Interface swaps in an antibody Fv directed at a DUF2654 domain-containing protein

The binder covers a mostly helical surface of its target, a DUF2654 domain-containing protein. Two stretches of the chain form this surface, one near the middle and one toward the C terminus, and together they present aromatic and aliphatic side chains interspersed with polar and charged ones. All structures and binding effects described here are computed predictions, not experimental measurements.

Target sequence: MNNITQEERDELQQKLMEAAEEQAIARANKIVRKNRREIERLKAHAGDAVLDNNFPAYKYAIEKLRAILKQPFTDEIILTCWNTSRKSVWDILNAGTSKI

Starting Fv: VH: EVQLLESGGGLVQPGGSLRLSCAASGFTFSSFAMSWVRQAPGKGLEWVSSIMGEHGITYYADSVKGRFTISRDNSKNTLYLQMNSLRAEDTAVYYCARLPMKSDDSKEDRAVWGQGTTVTVSS VL: QAVLTQPASLSASPGASASLTCTLRSGIFVEANSIYWYQQKPGSPPQYLLRYYSDSDKQQGSGVPSRFSGSKDASANAGILLISGLQSEDEADYYCMINGIRDSVFGGGTKLTVL

Binder residues are prefixed HC (heavy chain) or LC (light chain), and residues without a prefix belong to the target. Numbering runs sequentially along each chain and follows no antibody scheme. Each mutant is built on and compared with the reference, meaning the best design so far, which is initially the starting Fv.

(1) The HC S31R mutant is predicted to bind about as well as the reference. The serine, in CDR-H1, only grazes T97, and the arginine finds no lasting partner on the target. The position appears to lie at the rim of the interface, where a long, charged side chain can be accommodated without contributing. The serine is kept.

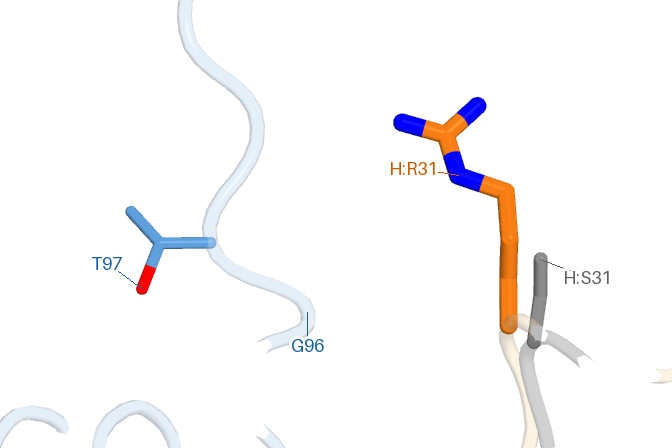
HC S31R near target G96 and T97, with the old side chain in gray, the new one in orange and target residues in blue. Dashes in these pictures mark polar contacts in a single prediction; the text counts only contacts that most of the models share.

(2) LC A32W is expected to leave the Fv far less able to bind. The alanine, in CDR-L1, lies against F55 and W82, and its backbone hydrogen-bonds to W82. With tryptophan here the complex cannot be modelled reliably, so no new contacts can be assigned. A likely explanation is that an indole ring does not fit where a methyl group sits between aromatic residues. The swap is dropped.

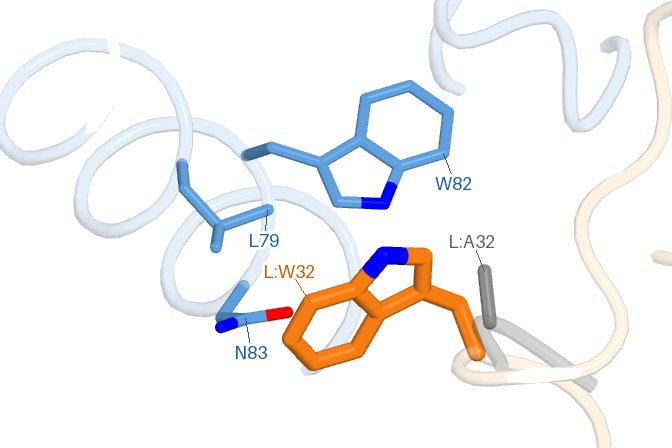
LC A32W with target L79, W82 and N83, the old binder superposed on the new pose.

(3) LC F29S is a predicted gain for binding. This CDR-L1 position contacts F55 both as phenylalanine and as serine, so the contacts alone do not explain the improvement. One possibility is that the smaller side chain lets the loop settle against F55 with less crowding; an aromatic residue on the target does not always call for an aromatic partner. This mutant becomes the reference.

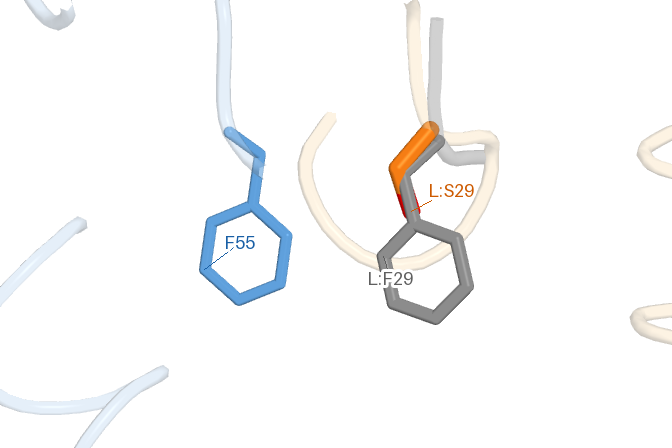
LC F29S beside target F55.

(4) Relative to the reference, HC H55F is computed to bind much more weakly. The histidine, in CDR-H2, rests on A95 and hydrogen-bonds to its backbone, whereas the mutant has no dependable placement on the target. Phenylalanine retains a flat ring but lacks the nitrogens needed for that bond, which suggests that polarity matters more here than aromatic character. The reference stands.

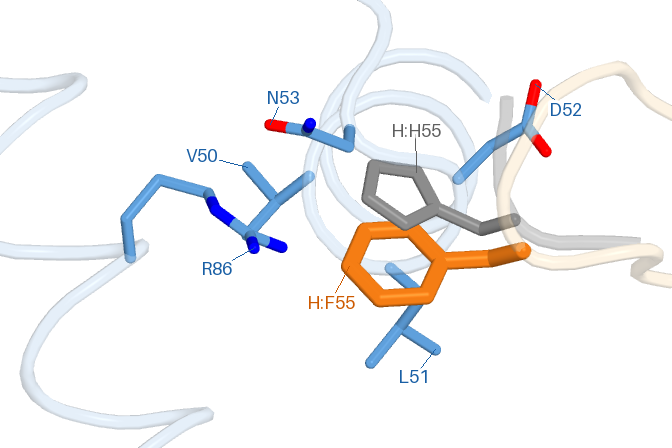
HC H55F with target V50, L51, D52, N53 and R86, the old binder superposed on the new pose.

(5) Against the reference, LC I101Y loses heavily on predicted affinity. The isoleucine, in CDR-L3, nestles among V50, L51, R86 and V89, bridging both stretches of the site. Tyrosine gives up L51, reaches W90 and L93, and hydrogen-bonds to the R86 backbone, while the HC G53 backbone gains a bond to N94. The wider reach brings no net benefit, perhaps because a compact aliphatic group fits this patch better than a long ring with a polar tip. The isoleucine stays.

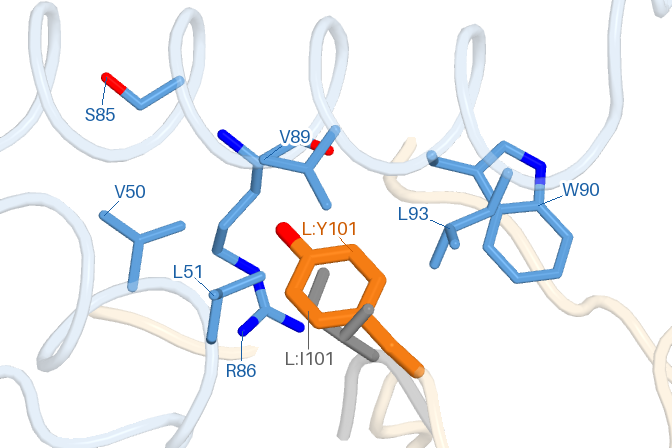
LC I101Y among target V50, L51, R86, V89, W90 and L93.

(6) The mutant combining HC H55I with LC G27H is predicted to bind far more weakly than the reference. Beforehand, HC H55 hydrogen-bonds to the A95 backbone, and LC G27, in CDR-L1, skims the segment from N53 to P56. The mutant's pose is too uncertain to interpret. Loss of the polar group at HC position 55 would agree with mutant 4, but a bulky replacement for the glycine could also contribute. Neither swap is carried forward.

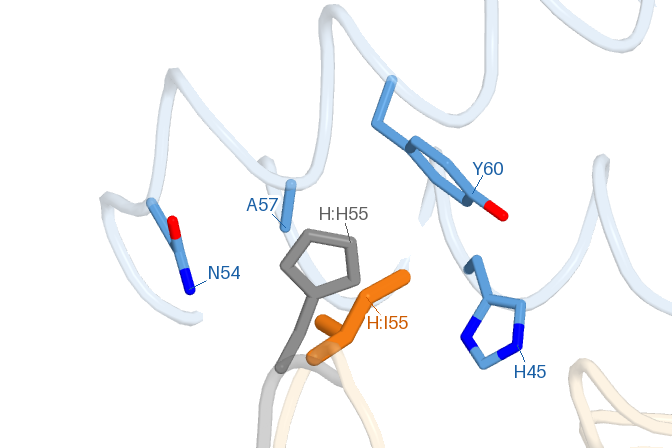
HC H55I with target H45, N54, A57 and Y60, the old binder superposed on the new pose.

(7) HC M52L is expected to leave the Fv about as able to bind as before. The methionine, in CDR-H2, lies against W90 and N94. Leucine keeps W90 and exchanges N94 for L93, and LC R102 picks up a contact with L51. Either medium-sized hydrophobic side chain seems adequate for covering the tryptophan. The reference retains methionine.

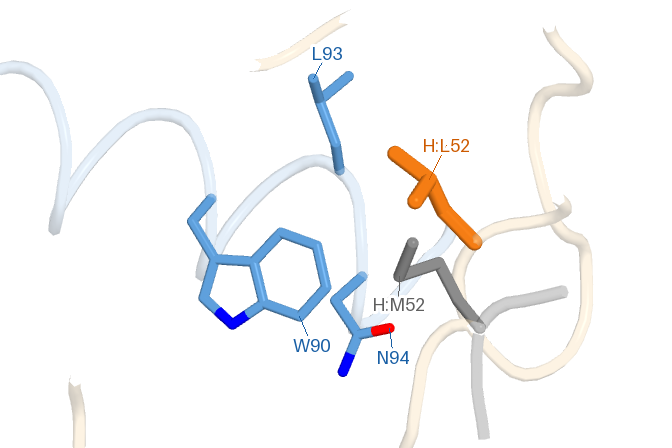
HC M52L with target W90, L93 and N94.

(8) LC R102Y amounts to a loss for predicted binding. The arginine, in CDR-L3, forms a salt bridge with D52, while tyrosine makes only glancing contact with L51 and L93. A neutral ring cannot supply the charge pairing, and it apparently finds too little hydrophobic contact to compensate. The swap is not kept.

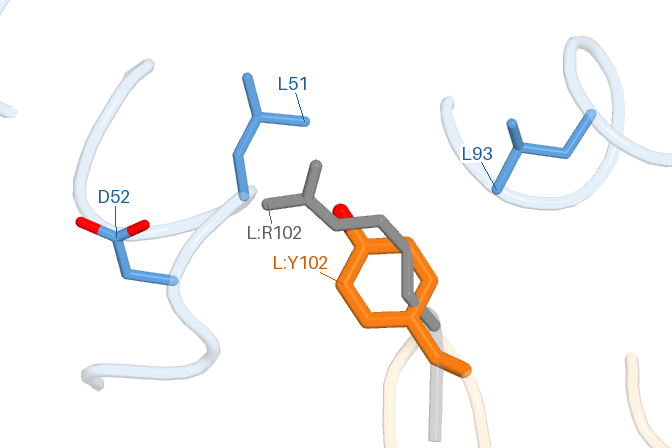
LC R102Y with target L51, D52 and L93.

(9) Compared with the reference, LC E31I plus LC A32Y gives much weaker computed binding. The glutamate only brushes L79, and the isoleucine makes no persistent contact. The tyrosine lies against F55, L79 and W82 but lacks the alanine's backbone hydrogen bond to W82, and LC S29 loses touch with F55. New bonds from the HC S31 and HC G53 backbones to N94, and contact between HC M52 and L93, do not make up the difference. Displacement of CDR-L1 by the large ring would fit mutant 2, although this pair does not isolate the cause. Both swaps are dropped.

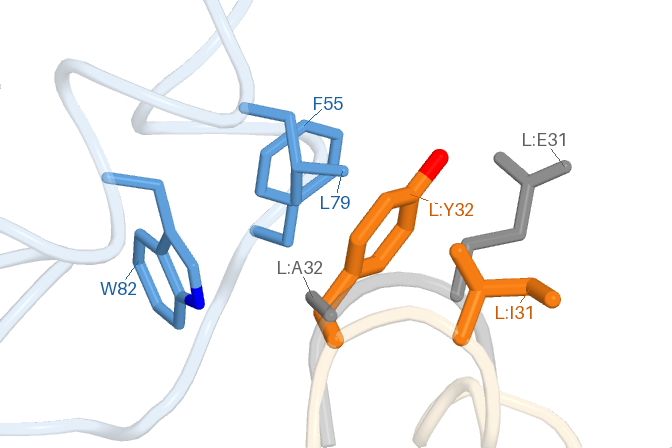
LC E31I and LC A32Y with target F55, L79 and W82.

(10) LC N33T falls far behind the reference on predicted affinity. The asparagine, in CDR-L1, hydrogen-bonds to N53. Threonine holds no stable contact with the target, and elsewhere HC H55 no longer rests on A95. Although also polar, threonine is shorter and branches close to the backbone, so its hydroxyl probably cannot reach the same partner. The asparagine is retained.

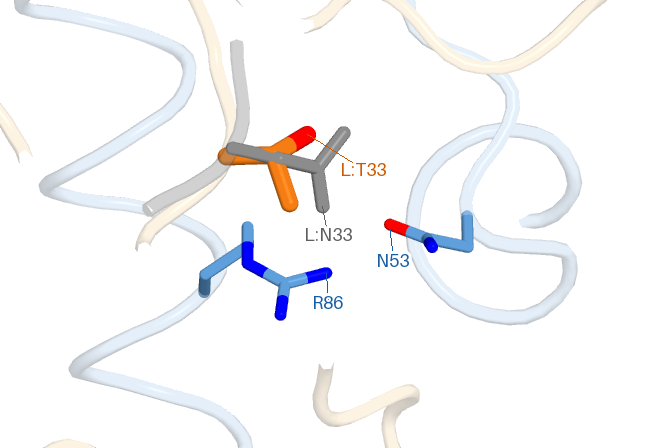
LC N33T with target N53 and R86.

(11) The mutant carrying LC G27Q and LC A32F is predicted to bind much less tightly than the reference. The glycine lightly touches N53 through P56, and the alanine sits against F55 and W82; once both are replaced, no trustworthy arrangement of the complex emerges. The glutamine's share is unknown, but the result matches mutants 2 and 9, which also put an aromatic ring at LC position 32. Limited room there is the simplest common explanation. The reference is unchanged.

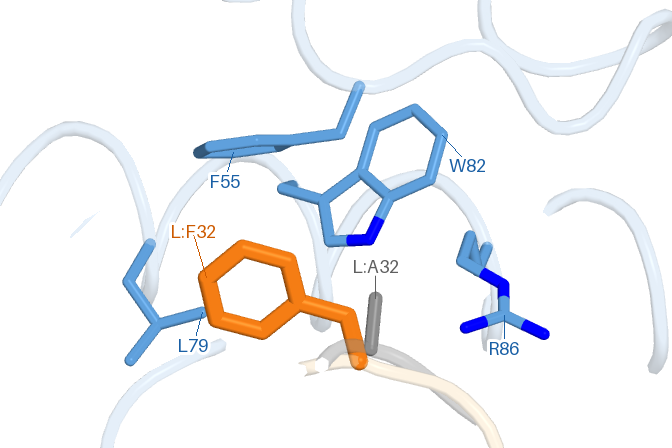
LC A32F with target F55, L79, W82 and R86, the old binder superposed on the new pose.

(12) HC M52Q is expected to leave the Fv less able to bind. Glutamine still contacts W90, and it hydrogen-bonds to N94 where methionine simply lies against it. Since leucine is tolerated here in mutant 7, a nonpolar surface next to W90 seems worth more than the added bond, possibly because an amide must shed water to occupy this spot. Methionine stays.

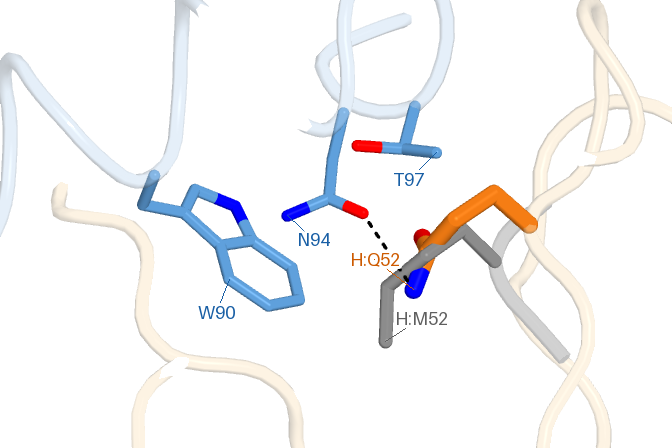
HC M52Q with target W90, N94 and T97.

(13) Together, HC M101G and HC K102P are a predicted gain for binding. In the reference, this part of CDR-H3 meets W90 through the methionine, and the lysine has no consistent contact. In the mutant, the glycine only grazes W90 and the proline lies against it instead. Elsewhere, the HC G53 backbone bonds to N94, HC S103 contacts K87, and LC R102 contacts L51. Proline rings often sit well on aromatic faces, and a neighboring glycine may give the loop the freedom to allow this, but neither swap can be credited alone. Both enter the reference, joining LC F29S.

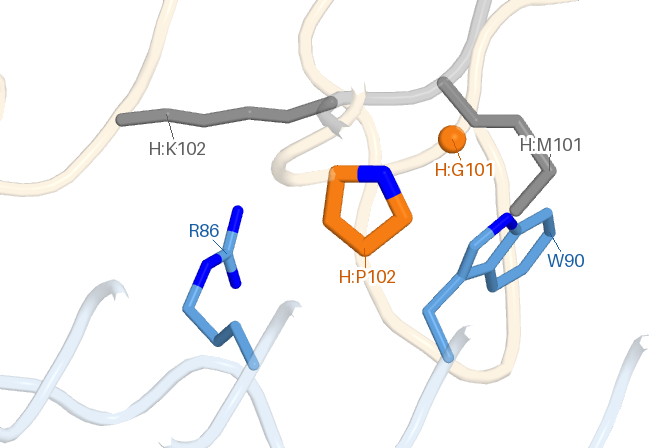
HC M101G and HC K102P with target R86 and W90, the old binder superposed on the new pose.

(14) Set beside the reference, LC G27A plus LC I28V is roughly equivalent in computed binding. The alanine keeps the glycine's faint contacts with N53, N54 and P56, though not with F55, and the valine brushes N53 as the isoleucine does. Small, conservative changes appear to be tolerated in this loosely engaged part of CDR-L1. Neither is adopted.

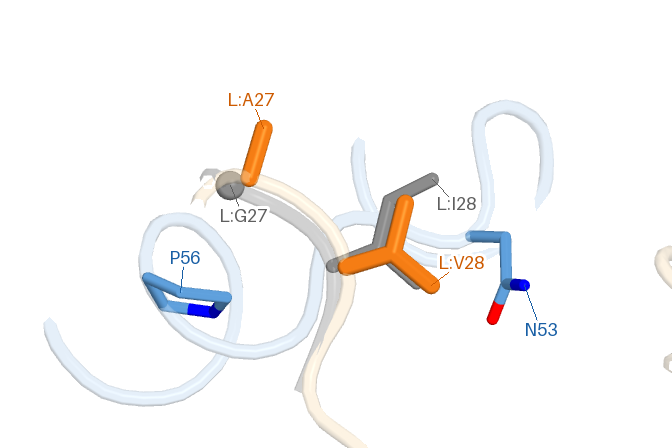
LC G27A and LC I28V with target N53 and P56.

(15) The mutant with HC S30H and HC G53S roughly ties with the reference on predicted affinity. HC position 30, in CDR-H1, has no sustained contact as either residue. In CDR-H2, the new serine preserves the glycine's backbone bond to N94 and adds hydrogen bonds to that residue's backbone and side chain. These bring no evident benefit to the pair, perhaps because they merely replace bonds to water. The reference is retained.

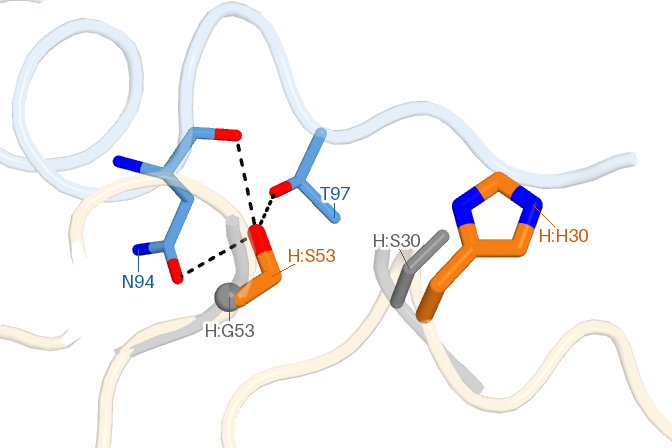
HC S30H and HC G53S with target N94 and T97, the old binder superposed on the new pose.

(16) The LC R102L mutant is predicted to bind more weakly than the reference. Here the arginine both lies along L51 and pairs with D52. Leucine loses the salt bridge and scarcely reaches L51, while the adjacent LC I101 trades its contact with W90 for one with R86. As in mutant 8, an uncharged replacement fares worse, which points to the value of a positive charge opposite D52. The arginine stays.

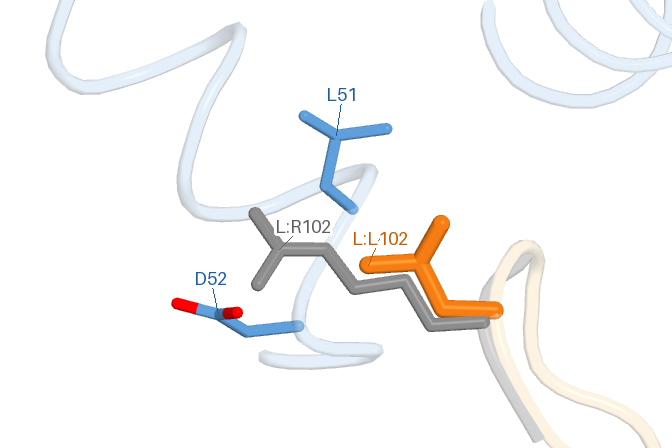
LC R102L with target L51 and D52.

(17) HC H55T is expected to leave the Fv better able to bind. In the current reference, the histidine no longer bonds to A95 and makes only marginal contact with it and I92. Threonine fits against L93, N94 and A95 and hydrogen-bonds to the L93 backbone, and the backbones of HC T55 and HC E54 both bond to that of N94. A short polar side chain plausibly lets CDR-H2 draw close to the target's main chain while supplying a bond that phenylalanine and isoleucine cannot. The swap is kept.

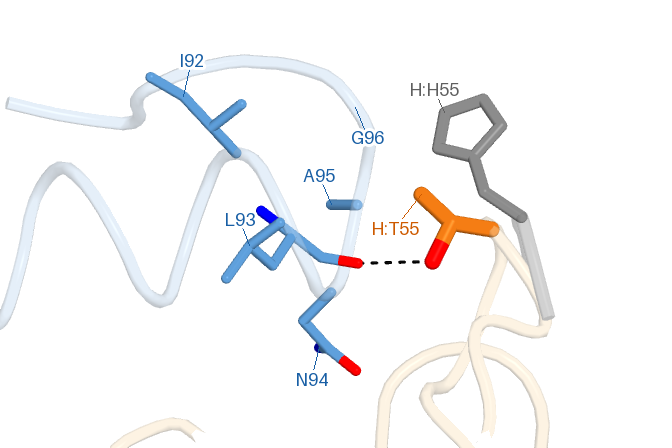
HC H55T with target I92, L93, N94, A95 and G96.

The best design overall is mutant 17, which carries LC F29S, HC H55T, HC M101G and HC K102P. It ranks far above the starting Fv in predicted binding, and its interface is modelled with confidence.

Final Fv: VH: EVQLLESGGGLVQPGGSLRLSCAASGFTFSSFAMSWVRQAPGKGLEWVSSIMGETGITYYADSVKGRFTISRDNSKNTLYLQMNSLRAEDTAVYYCARLPGPSDDSKEDRAVWGQGTTVTVSS VL: QAVLTQPASLSASPGASASLTCTLRSGISVEANSIYWYQQKPGSPPQYLLRYYSDSDKQQGSGVPSRFSGSKDASANAGILLISGLQSEDEADYYCMINGIRDSVFGGGTKLTVL

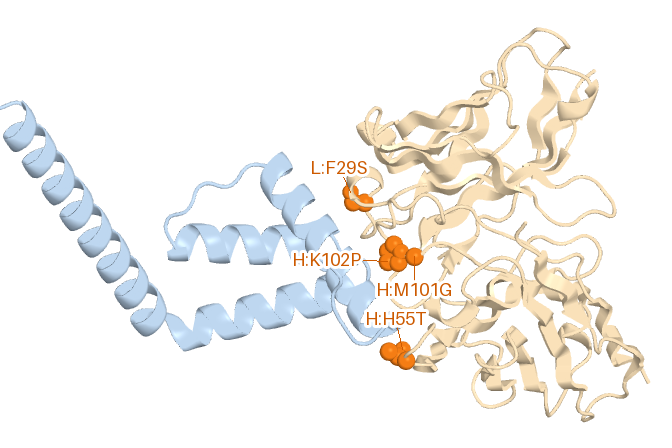
The whole final complex, with the target in pale blue, the binder in pale orange and side chains that differ from the start as orange spheres.

On this target, the predictions favor a heavy chain that surrounds W90 with nonpolar side chains: HC A33, methionine or leucine at HC position 52, and HC P102 in combination with HC G101. Where the helix ends, at L93 to A95, they favor a small hydrogen-bonding residue, threonine, at HC position 55, alongside HC I57 against L93 and backbone bonds from CDR-H1 and CDR-H2 to N94.

In the light chain, they favor small residues, LC S29 and LC A32, against the aromatic patch of F55 and W82, and an asparagine at LC position 33 to reach N53. CDR-L3 does best with aliphatic LC I101 among V50, L51, V89 and W90, and positively charged LC R102 opposite D52. LC Y53 and the LC N99 backbone add hydrogen bonds to N83 and R86, respectively, although no mutant tests them.

The predictions disfavor aromatic rings at LC positions 32 and 101, hydrophobic replacements at HC position 55, glutamine at HC position 52, threonine at LC position 33 and loss of the charge at LC position 102. Across the site they favor matching the size and polarity of each side chain to its surroundings over simply adding contacts.